Mutating a minibinder against an antitoxin from Cytophagales

The target is an antitoxin Xre/MbcA/ParS-like toxin-binding domain-containing protein from Cytophagales, possibly a single domain of it.

Target sequence: MKEQSQSTPNLLNEPAVMYGHTNYYSLAEHDISKNYIKAILEVSKLSLNELMAIIPISIDTYKRKTEFNPPVTEKILEIEEVYRTGLNAFGEGFHTWMATENVAMGGIIPKKLLSNSFGVRKLLDEIGRMEHGVLA

Starting binder, the first template: SEEERKEEIKKAIKYLFGQLMEAAAQGPKDLKELFKKVFKQYIEENNLNLSEKEEKYVSDRMDSFLKALIN

In silico complex, binder last:
């Protein structure tokens, strides 16, 4: 029996994420387009080499394909949340903060924390502390 | 309007946050003195003419921010 495809592909084509209120468990199940990823590179100012160190695909795979599966989606959405939250709160100075060793993060370069979900959580917590002025 | 005024003040605060973040990342600086200088310059350049209440609000926000940024 031939299965009839009636579902629209779950594909994220363009960044239209609501700031500060995102349904990540639903969005993270989508495929993601290369155009979406390129838009996030522009927002984050990450180099392609820096991105390839973070997402679970090779540069060859990235160059050949135009659509990627949910593990890539999840990482791109994490990067987007961090940068949209920080840029919305602090403007372009946030890029400098992410790229530079700093004392508030124990001397690490904050964007190095993007490599895993625990680091992303630490970044979002720190962004929240800085934005709201709460030290505790 | 009140909404436009609130947005002008938020924009000023966001600019000041960004300037202080950039300076703090470049090494130890007198961030309080930098805040005063950049704030005064921003007010003059944008003709912002803040009330005493508005100046206190911005100053209090910046004090909280500096504590979070440094510690």
């Amino acid at each position: 029996m031939k299965e009839q495809s009636q579902s629209t592909p779950n594909l994220l084509n363009e960044p239209a994420v609501m700031y500060g209120h995102t349904n990540y468990y639903s969005l993270a199940e989508h495929d993601i387009s290369k155009n979406y990823i390129k838009a996030i590179l522009e927002v984050s100012k990450l180099s392609l080499n820096e991105l390839m160190a973070i997402i679970p695909i090779s540069i060859d795979t990235y160059k050949r394909k135009t659509e990627f599966n949910p593990p890539v989606t999840e990482k791109i959405l994490e990067i987007e949340e961090v940068y949209r939250t920080g840029l919305n709160a602090f403007g372009e100075g946030f890029h400098t903060w992410m790229a530079t060793e700093n004392v508030a993060m124990g001397g690490i370069i904050p964007k190095k924390l993007l490599s895993n979900s625990f680091g992303v959580r630490k970044l979002l917590d720190e962004i929240g502390r800085m934005e709201h002025g709460v030290l505790a | 309007s009140e909404e436009e005024r609130k947005e002008e003040i938020k924009k000023a605060i966001k600019y000041l946050f960004g300037q202080l973040m950039e300076a703090a990342a470049q090494g130890p600086k007198d961030l309080k003195e930098l805040f005063k200088k950049v704030f005064k310059q921003y007010i003059e350049e944008n003709n912002l003419n803040l009330s005493e209440k508005e100046e206190k609000y911005v100053s209090d926000r910046m004090d909280s921010f500096l504590k979070a940024l440094i510690n």

All structures and effects here come from comparing computed models, and none is measured.

Variant 1. The model says M21A leaves the interface with the target about as strong as before. In the template, M21 on binder helix 1 lies against the target's F90, G93, F94, W97 and M130, a largely hydrophobic patch. Alanine reaches only target T96. Binder A25 also loses target T100 and binder F65 loses target F90, while binder F17 gains target W97. That gain may offset some of the losses, but the contacts do not fully explain the tie. The template keeps M21.

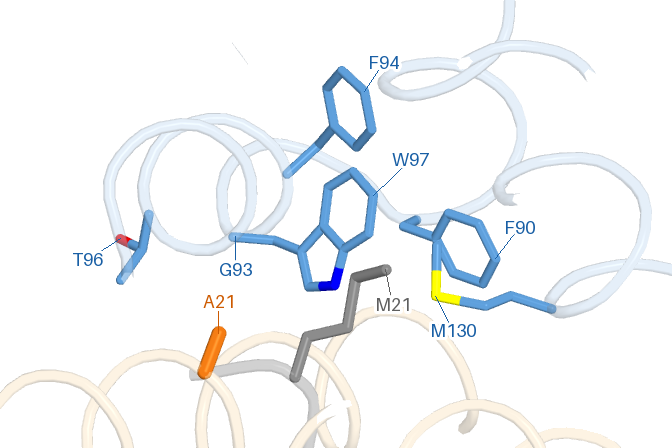
M21A beside target F90, W97 and M130, with the old side chain gray, the new one orange and target residues blue. These views use one predicted model apiece and draw its polar contacts as dashes; the text counts only contacts that most of the models share.

Variant 2. F17M against the template, in predicted binding, is a tie. Binder position 17, on helix 1, rests against target F90 with either side chain. A flexible methionine apparently supplies this hydrophobic contact as well as an aromatic ring does. The template is unchanged.

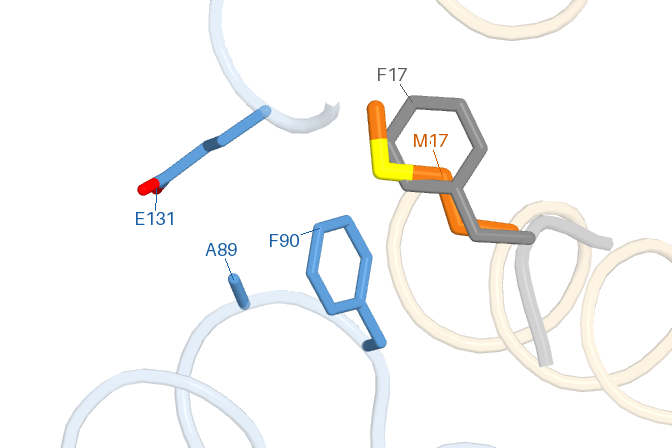
F17M with target A89, F90 and E131.

Variant 3. As a result of M21W, much of the predicted affinity is lost. The model can no longer place the binder reliably, so there are no new contacts to read. Since alanine is tolerated here, the likely problem is bulk: a rigid indole may not fit where methionine bends among the target's F90, F94, W97 and M130. M21 stays.

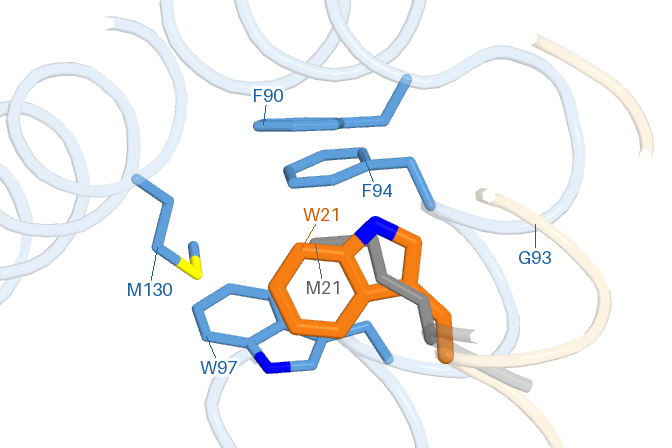
M21W with target F90, G93, F94, W97 and M130.

Variant 4. The model says S64G and N71K together leave the strength of the interface about the same. S64, on binder helix 3, sits against target G133, and glycine makes no lasting contact in its place. At the binder's C-terminus, N71 only grazes target R129, whereas the longer lysine reaches target A104. The loss and gain may cancel, or both may be minor. Neither mutation is kept.

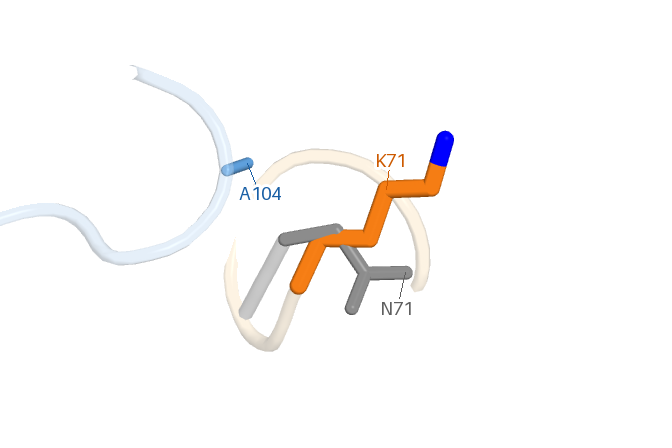
N71K near target A104, with the old binder laid onto the new pose.

Variant 5. R61Y with A68W, set against the template, gives the predicted advantage to the template. Both positions are on binder helix 3, where R61 hydrogen-bonds to the backbone of target E131 and A68 sits against target M130. The variant has no dependable docked position. Tyrosine may fail to replace the arginine's hydrogen bond, or tryptophan may crowd a space that holds a methyl group; the pair cannot tell us which. Both are dropped.

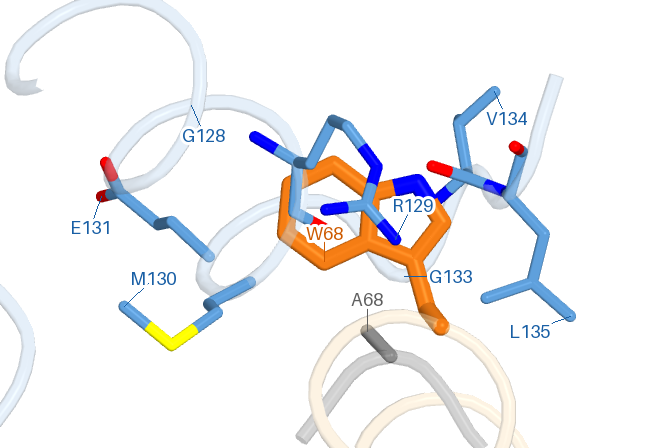
A68W beside target residues G128 to L135, with the variant laid onto the earlier design's pose.

Variant 6. As a result of E22V, predicted affinity is gained. On binder helix 1, E22 contacts target T96, while valine contacts both T96 and W97. A compact nonpolar group plausibly suits the edge of this hydrophobic patch better than a carboxylate, which is costly to strip of water.

The binder also shifts on the target. Its F17 moves from target F90 to V134, and its M21 leaves target G93. Binder A25 trades target T100 for N102 and forms a backbone-to-backbone hydrogen bond with target V103. The benefit may therefore come partly from the new seating. This variant becomes the template.

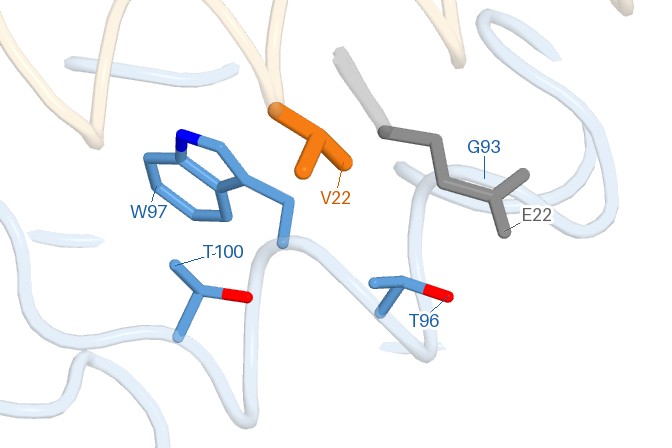
E22V with target G93, T96, W97 and T100.

Variant 7. The model says R61K and A68V together strengthen the interface. In the shifted template, binder R61 hydrogen-bonds to the backbone of target V134 and lies against V134 and L135. Lysine only brushes the target's G133, V134 and A136. At binder position 68, the backbone hydrogen bond to target R129 persists, and valine adds contacts with the target's R129, M130 and G133. Elsewhere, binder F17 regains target F90, binder M21 loses target F94, and binder L69 loosens from target M130.

Valine filling a shallow space is an attractive explanation, but the mutations arrive together and neither can take the credit alone. Both enter the template.

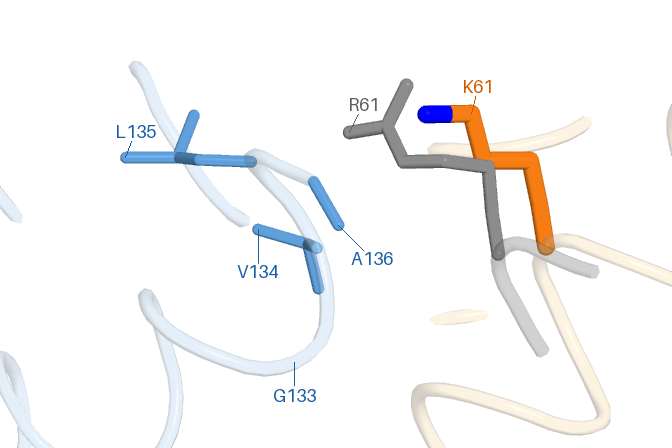
R61K with target G133, V134, L135 and A136.

Variant 8. K14A against the template, in predicted binding, favors the template. K14, on binder helix 1, donates a hydrogen bond to the backbone of target N88 and lies along the target's F90 and G91. Alanine retains only the F90 contact. Lysine seems to be useful for both its long nonpolar stem and its amino tip, which can reach a backbone carbonyl. K14 stays.

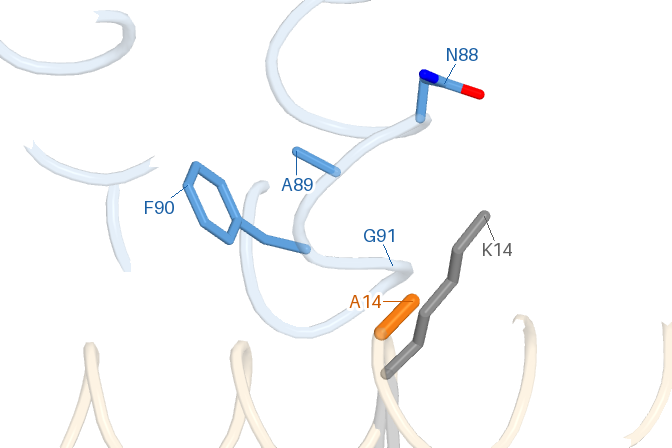
K14A with target N88, A89, F90 and G91.

Variant 9. As a result of V68L, predicted affinity falls sharply. The binder's backbone hydrogen bond to target R129 survives, but leucine loses valine's close fit against the target's R129, M130 and G133. Both side chains are hydrophobic, so shape is the likely cause. Valine branches right beside the backbone, whereas leucine carries its bulk farther out, where it may find no room. The template keeps V68.

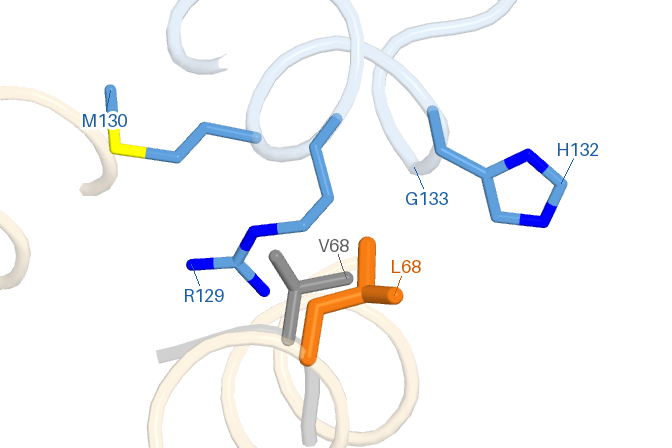
V68L with target R129, M130, H132 and G133.

Variant 10. The model says Q26F greatly weakens the interface. Binder Q26, on helix 1, makes only glancing contact with the target's T100, E101 and V103, and with phenylalanine no trustworthy complex emerges. A large nonpolar ring may be ill suited to this partly polar target loop, though such light contacts hardly explain so large an effect. Q26 is retained.

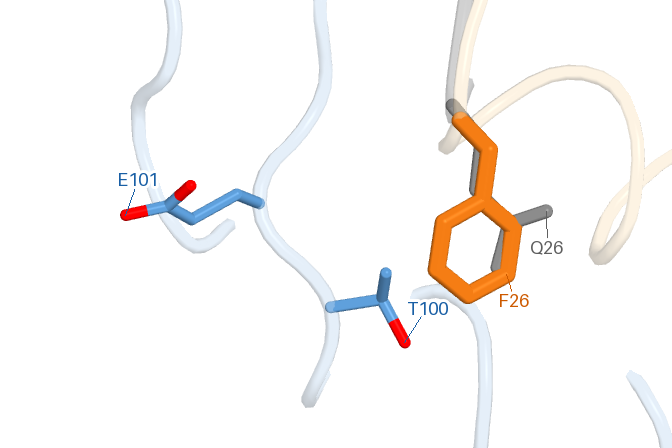
Q26F with target T100 and E101.

Variant 11. S64N against the template comes out even in predicted binding. Binder S64 now only skims target G133, and asparagine skims the target's G133 and A136. Along with the earlier tie involving glycine, this suggests that position 64 contributes little and accepts several small side chains. The template is unchanged.

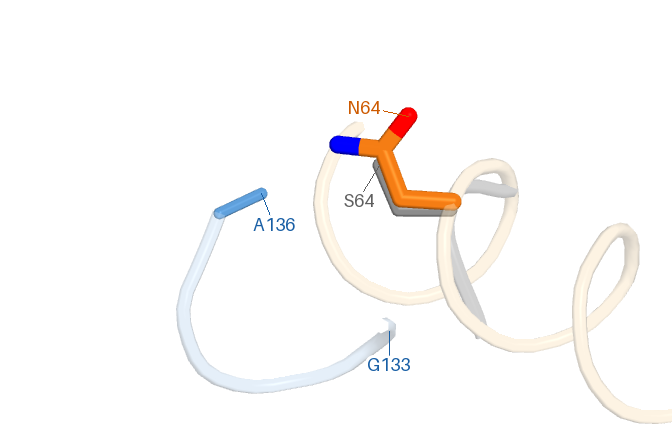
S64N with target G133 and A136.

Variant 12. As a result of V22R and I70N together, a large share of predicted affinity is lost. Binder V22 sits against the target's T96 and W97, while I70, on binder helix 3, has no consistent target contact. The variant's placement is too uncertain to interpret. Arginine puts a long, charged side chain back where valine outperforms glutamate, which makes it a reasonable suspect. However, losing a hydrophobic residue at position 70 could also disturb the binder's own fold. Neither mutation is kept.

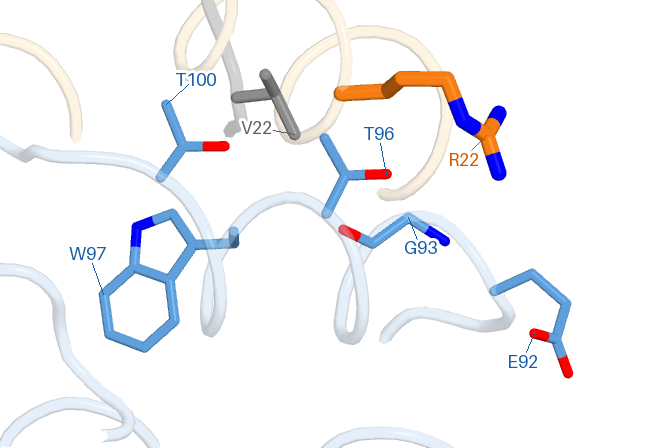
V22R with target E92, G93, T96, W97 and T100.

Variant 13. The model says Q26F combined with L69F severely weakens the interface. In the template, binder Q26 is at the fringe of the target's T100, E101 and V103, and L69, on binder helix 3, lightly touches target M130. Again the model finds no convincing arrangement of the two chains. Q26F alone has a similar effect, so we learn only that L69F does not rescue it. The template stands.

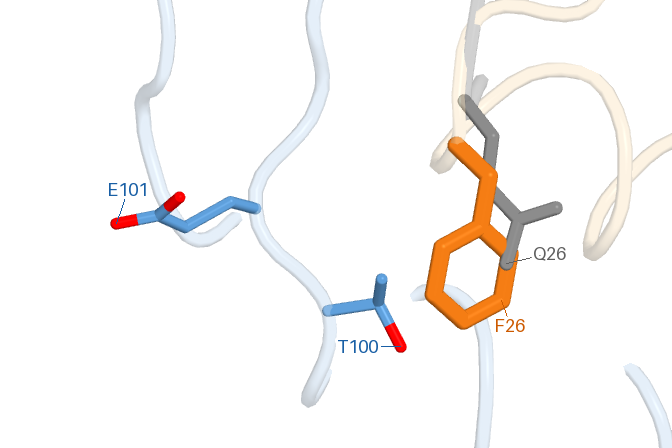
Q26F, from the double mutant, with target T100 and E101.

Variant 14. N71Q against the template is a predicted draw. The binder's terminal residue makes only faint contact with target R129, whether it is asparagine or glutamine. Lengthening the side chain by a methylene group appears to matter little at this peripheral position. N71 remains.

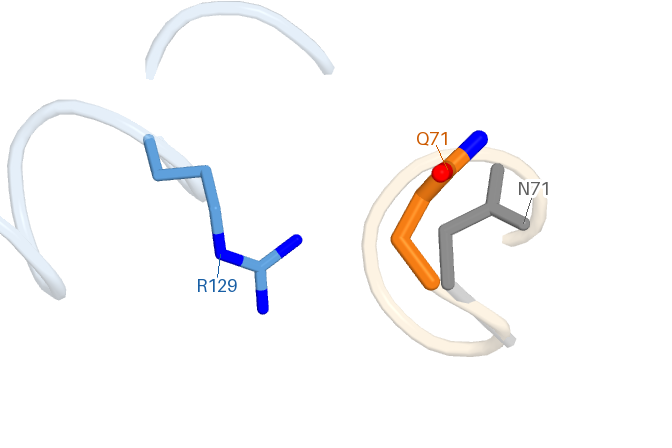
N71Q with target R129.

Variant 15. As a result of V68E, predicted affinity is lost, though less than with leucine. Binder E68 keeps the backbone hydrogen bond to target R129 and the contact with target G133. It gains target H132 but gives up valine's packing against the target's R129 and M130. No salt bridge with the nearby arginine appears. Both the leucine and glutamate variants keep the hydrogen bond and lose M130, which suggests that a close nonpolar fit is what distinguishes valine. V68 stays.

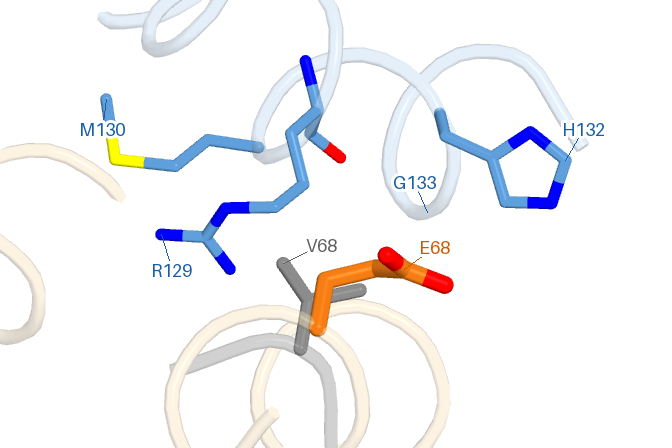
V68E with target R129, M130, H132 and G133.

Variant 16. The model says F17M strengthens the interface. Binder position 17 contacts the target's F90 and V134 both before and after, so the list of partners does not explain the gain. The same mutation gives a tie in the starting design, where this position contacts F90 alone. Perhaps flexible methionine fits better between F90 and V134 now that the binder has shifted. A neutral mutation can become useful when its surroundings change, and this one enters the template.

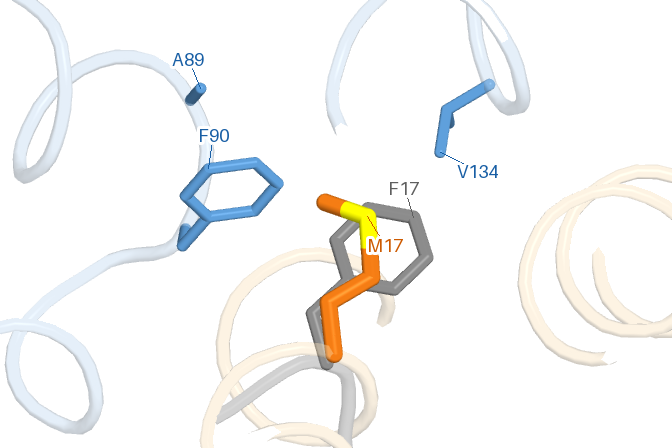
F17M with target A89, F90 and V134.

The best design carries F17M, E22V, R61K and A68V. It is predicted to bind far better than the starting design, and its interface is modelled with confidence.

Final binder: SEEERKEEIKKAIKYLMGQLMVAAAQGPKDLKELFKKVFKQYIEENNLNLSEKEEKYVSDKMDSFLKVLIN

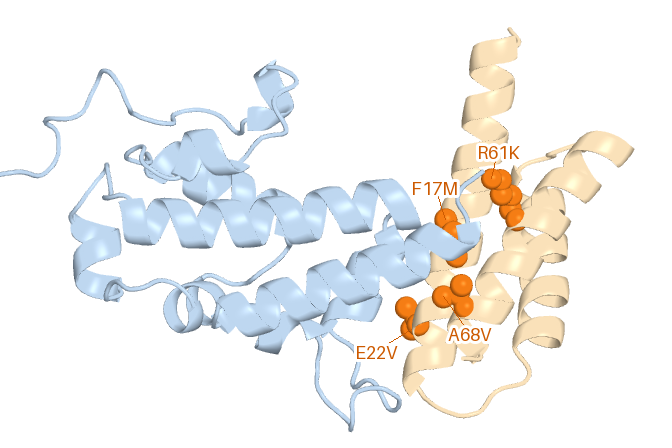
The whole final complex, with the target pale blue, the binder pale orange and the side chains that differ from the start as orange spheres.

What does this target want? The predictions favor compact or flexible nonpolar side chains against its F90, W97, M130 and V134. On binder helix 1, that means methionine at 17 against target F90 and V134, and valine at 22 against target T96 and W97. Binder M21 covers target F90, W97 and M130, although alanine is tolerated there in the starting design. On binder helix 3, the predictions favor short, branched valine at 68 against target R129 and M130. Binder F65 contacts target F90, M130 and V134, and binder L69 contacts target M130, but neither is tested alone.

Around this core, the modelled hydrogen bonds go largely to the target's backbone. Lysine is favored at binder position 14, where it reaches target N88. In the final model, binder K61 also bonds to the backbone of target V134, and the backbones of binder A25 and V68 bond to target V103 and R129, respectively. Binder positions 64 and 71 appear tolerant of the substitutions tried.

The predictions argue against tryptophan at binder position 21, phenylalanine at 26, alanine at 14, and leucine or glutamate at 68. They also disfavor glutamate at 22 and, on evidence from double mutants only, arginine at 22 and large aromatics at 61 and 68. Overall, they favor a close nonpolar fit over added bulk.